The starting design is a nanobody (VHH) of 121 residues, modelled against a tetratricopeptide repeat protein from Streptomyces, possibly a single domain of it.

Target sequence: MIHAKLGDLTAAEEHLHLALDIHGLDRKRTRAIVLADLGHVQLKRGNSETALATWREFLDCADGVQSVRINDGLTNIAARVTSMPDSRAAAELGERIAARA

Starting nanobody: QVQLVESGGGLVQPGGSLRLSCAASGITISTAWLGWYRQAPGKQRELVARSYTSGGTEYADSVKGRFTISRDNDKSTVYLQMNSLKPEDTAVYYCNIFRGDLDRGGIYYSWGQGTQVTVSS

Folding the sequences together gives this model.
Amino acid sequence: MIHAKLGDLTAAEEHLHLALDIHGLDRKRTRAIVLADLGHVQLKRGNSETALATWREFLDCADGVQSVRINDGLTNIAARVTSMPDSRAAAELGERIAARA
Amino acid sequence: QVQLVESGGGLVQPGGSLRLSCAASGITISTAWLGWYRQAPGKQRELVARSYTSGGTEYADSVKGRFTISRDNDKSTVYLQMNSLKPEDTAVYYCNIFRGDLDRGGIYYSWGQGTQVTVSS
Repeated sequence: MIHAKLGDLTAAEEHLHLALDIHGLDRKRTRAIVLADLGHVQLKRGNSETALATWREFLDCADGVQSVRINDGLTNIAARVTSMPDSRAAAELGERIAARA
Repeated sequence: QVQLVESGGGLVQPGGSLRLSCAASGITISTAWLGWYRQAPGKQRELVARSYTSGGTEYADSVKGRFTISRDNDKSTVYLQMNSLKPEDTAVYYCNIFRGDLDRGGIYYSWGQGTQVTVSS
């Protein structure tokens, strides 16, 4: 995990968006890994609802994909979601992760 | 190994009360979402109450004001206090835990065996 100031997080998010433009739907595993990281950066920037939306896209993208990197992403997101403030979006995401596990 | 053991179910008259307990072992519950679900014959399992790590709770509309979920992290136990019970509350009640484990890797998503609650005259 990169230890970063707010400005560094802005740059990190910009790089992750560029990576999403490069890794379209035809590279599901790589795209899913980028989405997991993007959500993490968005959460660190205090954008919790945006992070949850990004992680929903991660789940859509990772559907049917088996890899250690995807499983690590699921575990990380599950831990973050259970530590977040209560919301229906967080609960829905947690339930989707649980159903896949 | 994670184990969840429910207790406290039984037969009760309408208007009565029951307190369900779920003892968790093999897992720290302080960083987990804990829940009570129920399933009546021929129906889908539904969320009854959830306890978030923040201390927040969520309830099904049908039980709000009558049921209270609580947890005791030190005893690794989650409770459901059920008051003003109605025949419609008759179901098997299951406790559930959800948590990601960054230390060992993986996701805990576990159910207890269930405890029967029957509300009838």

Residues are numbered sequentially along each chain, without an antibody numbering scheme. All structures and effects described here come from computational prediction, and none is measured.

The nanobody sits on a largely helical surface. In CDR1, W33 rests on target V81, T82, A90, A91 and G94. In CDR2, R50 and E58 form salt bridges with target E95 and R88 respectively, Y52 lies against target D86 and A91, and T53 and S54 hydrogen-bond to the target's T82 backbone and D86. CDR3 lays F98, L102, I107 and Y109 over a mostly nonpolar patch that includes target L74, A78, A79, I97 and A98. Each variant is built on, and compared with, the best design so far, called the incumbent.

## Variant 1: position 32

A32→G in CDR1 improves predicted binding. Neither residue holds a steady contact with the target, so the contacts do not explain the gain. Glycine may let the backbone settle differently beside binder W33. The change is carried forward.

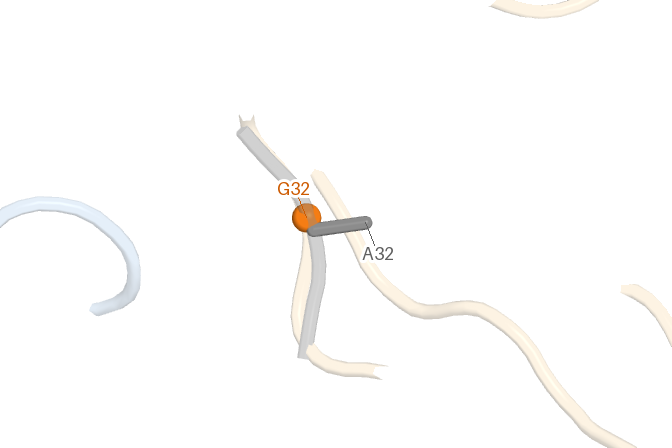
A32→G, with no target residue near enough to draw; in the close-ups the old side chain is gray, the new one orange and target residues blue. Only one of the repeated predictions is pictured each time, with dashes for its possible hydrogen bonds; the text follows the consensus of the predictions, so the two can differ.

## Variant 2: position 57

With T57→Y in CDR2, predicted binding is essentially unchanged. Threonine only grazes target D86, and the much larger tyrosine does no more, apparently finding no surface for its ring. T57 stays.

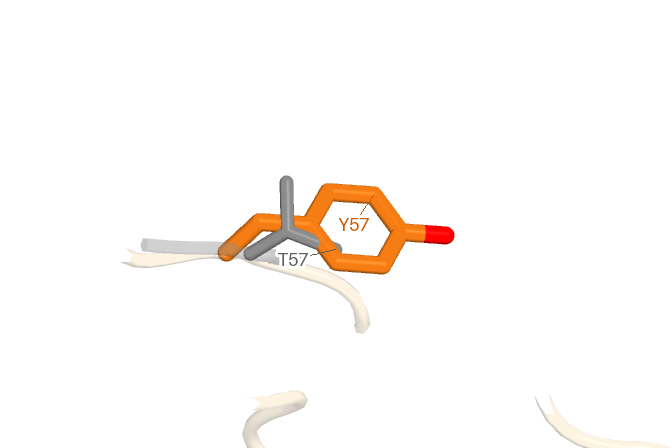
T57→Y, with no target residue in drawing range.

## Variant 3: position 106

The calculation is indifferent to G106→S in CDR3. The glycine backbone hydrogen-bonds to target T75, whereas serine merely brushes it. That bond therefore seems dispensable, and the incumbent stands.

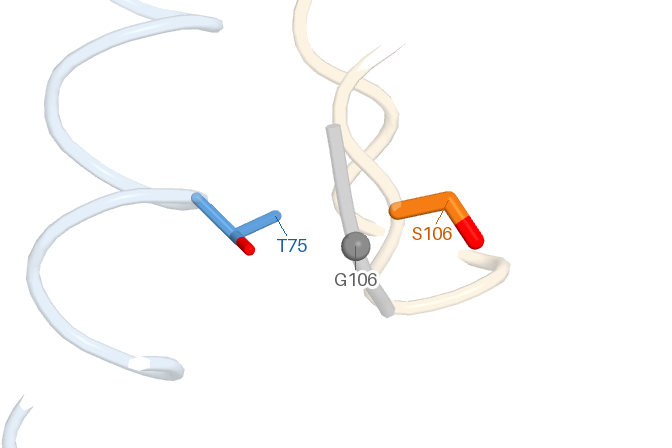
G106→S beside target T75.

## Variant 4: position 109

Y109→N in CDR3 gives a better predicted binder. Tyrosine lies against target A98, while asparagine hydrogen-bonds to that residue's backbone. A small amide able to reach the main chain plausibly suits this spot better than a bulky ring. N109 joins the incumbent.

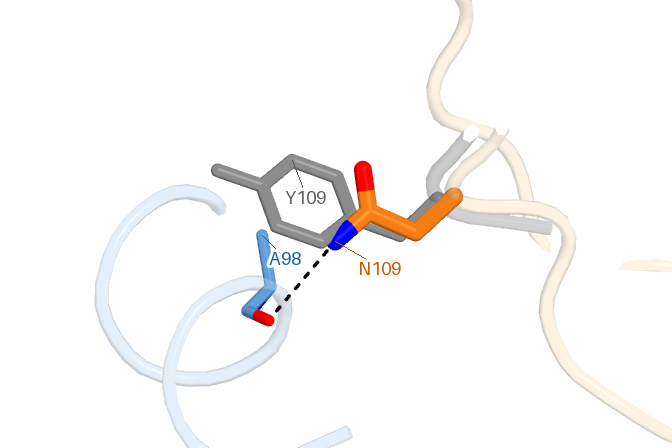
Y109→N beside target A98.

## Variant 5: position 107

I107→P in CDR3 is disfavored by the calculation. Isoleucine covers target L74, T75 and A78, but proline keeps no steady contact, and the backbone hydrogen bond from binder G106 to target T75 disappears. Binder Y108 comes to rest on target L74 and I97, evidently without compensating. Proline's short ring and restricted backbone probably fit this part of the loop poorly, and I107 is retained.

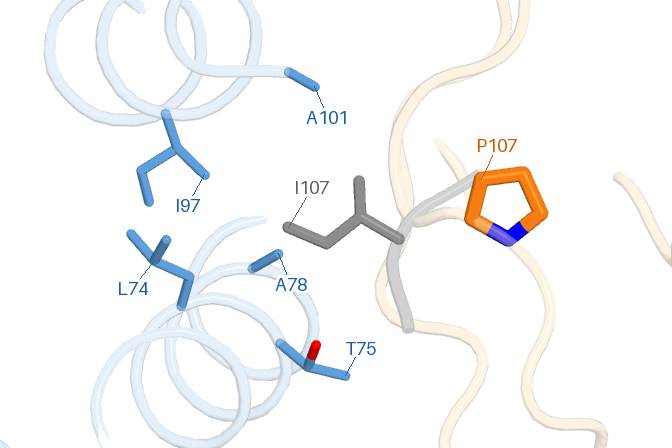
I107→P with target L74, T75, A78, I97 and A101.

## Variant 6: position 58

Predicted binding is reduced by E58→S in CDR2. Glutamate pairs with target R88, although it also lies near the like charge of target E95. Serine holds no steady contact, binder R50 loses its packing against E95, and binder G56 gains a backbone hydrogen bond to target D86. The salt bridge appears to be worth more than relief from the repulsion, so E58 remains.

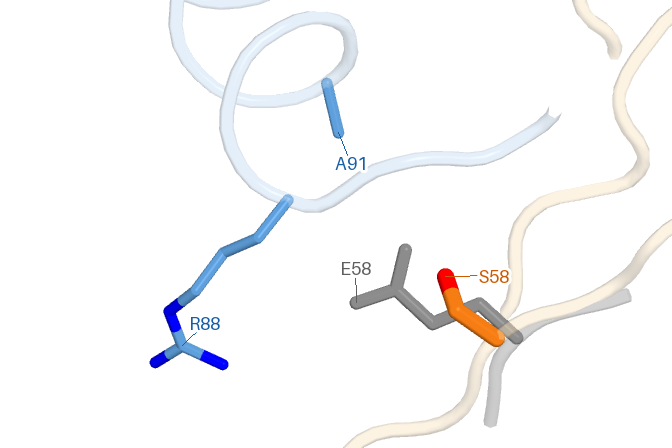
E58→S with target R88 and A91.

## Variant 7: position 105

G105→N in CDR3 leaves predicted binding about the same. Glycine has only a glancing contact with target T75, whereas asparagine hydrogen-bonds to target D72. Binder G106 meanwhile loses its backbone bond to T75, so gain and loss may cancel. The change is not adopted here.

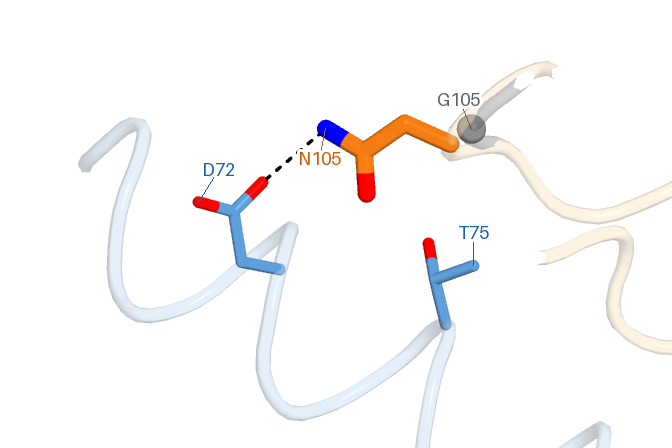
G105→N with target D72 and T75.

## Variant 8: positions 105 and 106

G105→N/G106→R is favored by the calculation. N105 again bonds to target D72, and R106 only skims target T75, without the backbone bond glycine made. Since N105 alone makes no difference, the arginine matters in this pairing, though it is never tested by itself and its contacts do not show why. It may restrain the loop or complement the nearby negative charge of D72. Both changes are kept.

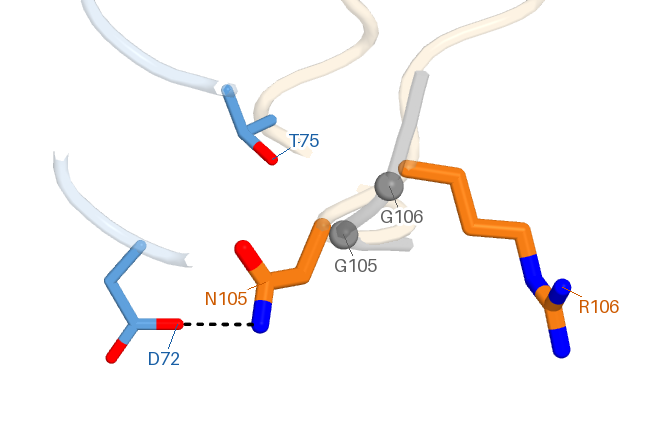
G105→N/G106→R with target D72 and T75.

## Variant 9: positions 56 and 109

G56→M/N109→V makes a far poorer predicted binder. In the incumbent, G56 of CDR2 lightly touches target D86, and N109 both rests on target A98 and bonds to its backbone. The variant cannot be placed on the target with confidence, so its contacts are unknown. Valine has no side-chain hydrogen-bonding group, and methionine may strain a turn suited to glycine, but their effects cannot be separated. Both are discarded.

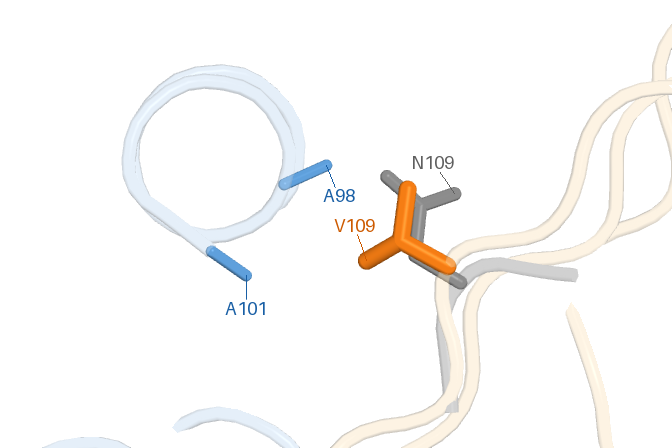
The N109→V change with target A98 and A101.

## Variant 10: position 100

Predicted binding is improved by G100→A in CDR3. Glycine hovers over target T75, A78, A79 and T82 with little contact, while alanine settles against A78 and A79. The added methyl group probably fills a shallow nonpolar gap, and may also steady the loop. A100 enters the incumbent.

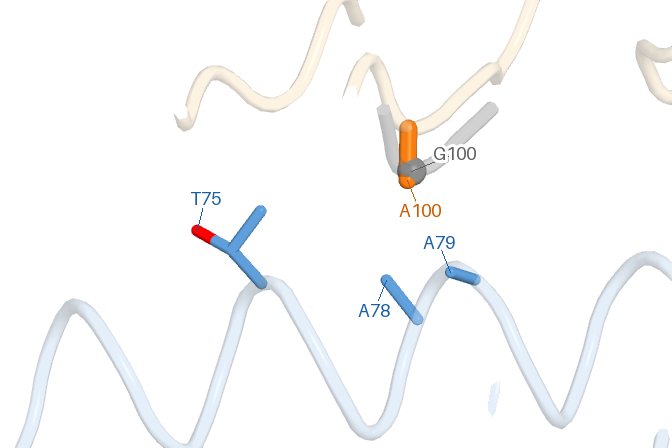
G100→A with target T75, A78 and A79.

## Variant 11: position 102

L102→V in CDR3 is neither favored nor disfavored. Leucine lies against target T75, N76 and A79, which the shorter valine scarcely reaches. Binder N105 gains packing on target D72 and a hydrogen bond to T75, perhaps making up the difference. The incumbent keeps L102.

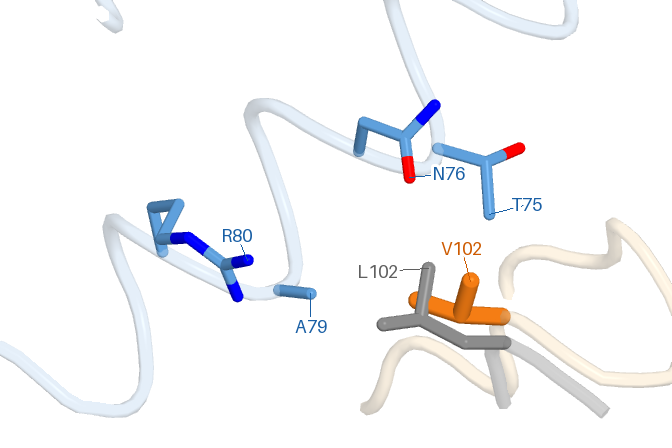
L102→V with target T75, N76, A79 and R80.

## Variant 12: position 107

I107→P, made on the updated incumbent, reduces predicted binding. Isoleucine now spans target L74, T75, A78 and A101, whereas proline meets L74 and I97. Binder N105 and R106 gain backbone hydrogen bonds to target T75, but binder L102 lifts away from target N76 and A79. The new polar contacts seem a poor exchange for the lost packing, and I107 stays.

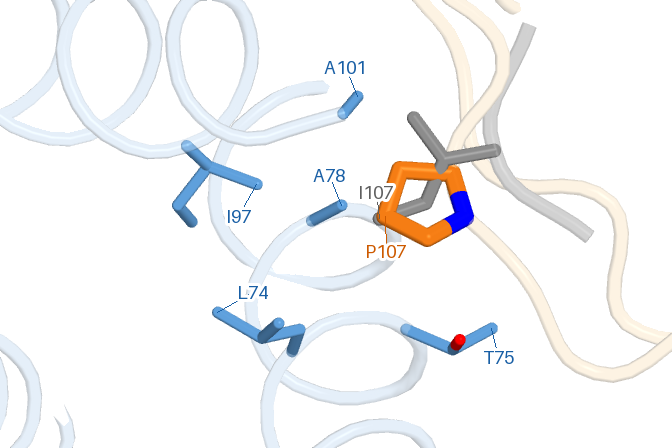
I107→P among target L74, T75, A78, I97 and A101.

## Variant 13: position 103

D103→R in CDR3 has no appreciable effect on predicted binding. Neither side chain engages the target steadily, which probably explains why even a charge reversal is tolerated. D103 is left in place.

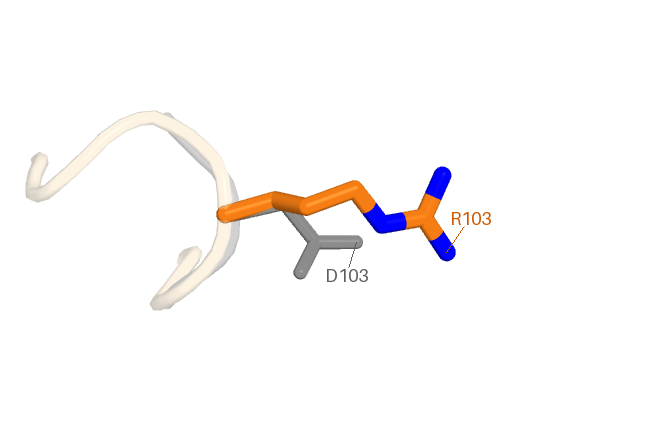
D103→R, with no target residue close enough to show.

## Variant 14: positions 98 and 109

The calculation disfavors F98→I/N109→Y, both in CDR3. Phenylalanine covers target T82, G94, I97 and A98, while isoleucine reaches only E95 and A98. Tyrosine lies on target A98 and A99 but lacks asparagine's backbone bond. Contacts shift elsewhere too: binder R50 trades packing on target E95 for A91, and binder Y37 and Y52 bond to target E95 and the S87 backbone respectively. Variant 4 suggests that the tyrosine contributes to the loss, but the cost of removing the phenylalanine is not isolated. Neither change is kept.

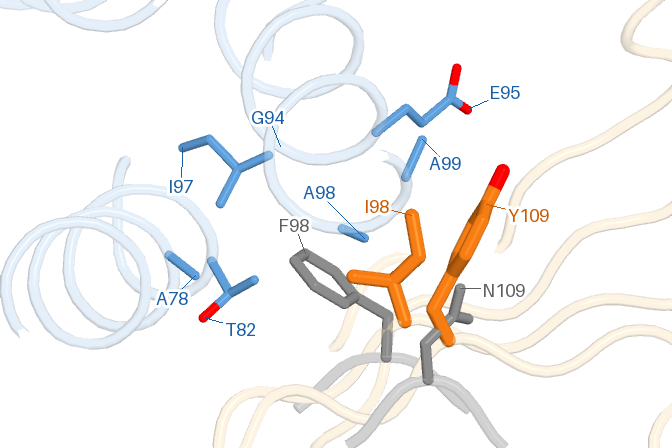
F98→I/N109→Y with target A78, T82, G94, E95, I97, A98 and A99.

## Variant 15: positions 102 and 107

L102→V/I107→P yields a poorer predicted binder. Valine gives up leucine's packing and only grazes target T75. Proline rests on target L74, A78 and I97 but loses T75 and A101, while binder N105 draws closer to target N71, D72 and T75. Because the valine is neutral alone and the proline is disfavored alone, proline is the likelier cause. The incumbent stands.

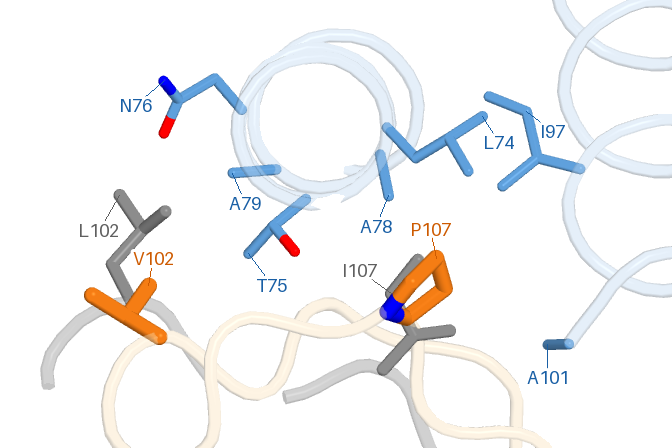
L102→V/I107→P with target L74, T75, N76, A78, A79, I97 and A101.

## Variant 16: position 34

After L34→A in CDR1, predicted binding is much as before. Neither residue makes steady contact with the target, consistent with a position outside the interface. L34 is retained.

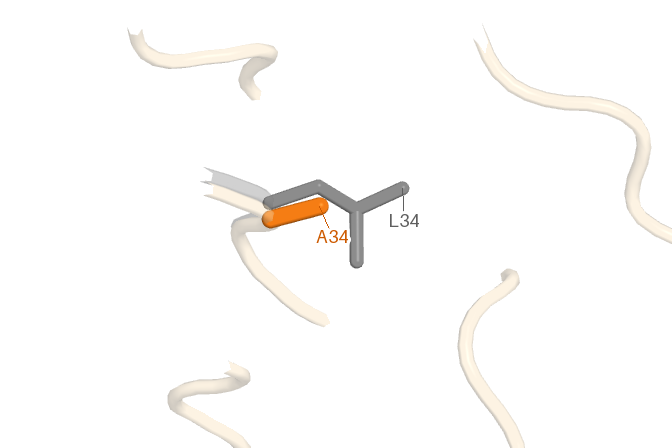
L34→A, with no target residue near enough to appear.

## The final design and the target's preferences

The best design is variant 10, which carries A32→G/G100→A/G105→N/G106→R/Y109→N. It is a far better predicted binder than the starting nanobody, although its modelled interface is only moderately confident.

Final nanobody: QVQLVESGGGLVQPGGSLRLSCAASGITISTGWLGWYRQAPGKQRELVARSYTSGGTEYADSVKGRFTISRDNDKSTVYLQMNSLKPEDTAVYYCNIFRADLDRNRIYNSWGQGTQVTVSS

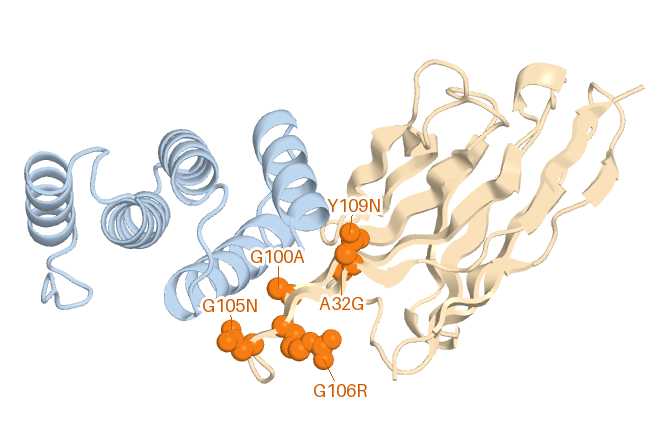
The final complex, with the target in pale blue, the binder in pale orange and side chains that differ from the start as orange spheres.

The predictions favor nonpolar side chains fitted closely to the target's helices: isoleucine at binder position 107 over target L74, T75 and A78, and alanine at 100 against target A78 and A79. Position 102 accepts leucine or valine. Binder W33 and F98 supply broad aromatic contacts around target T82 and G94, though neither is changed on its own.

Around this patch, the predictions favor specific polar partners: glutamate at binder 58 for target R88, asparagine at 109 for the target A98 backbone, and asparagine at 105 for target D72, which helps when accompanied by R106. Binder R50, Y52, T53 and S54 maintain contacts with target E95, A91, D86 and T82, but are untested. Glycine is preferred to alanine at binder 32 for no evident contact reason, while 34, 57 and 103 tolerate the changes tried.

The calculation argues against proline at binder 107, serine at 58, tyrosine at 109 with or without isoleucine at 98, and especially the combination of methionine at 56 with valine at 109.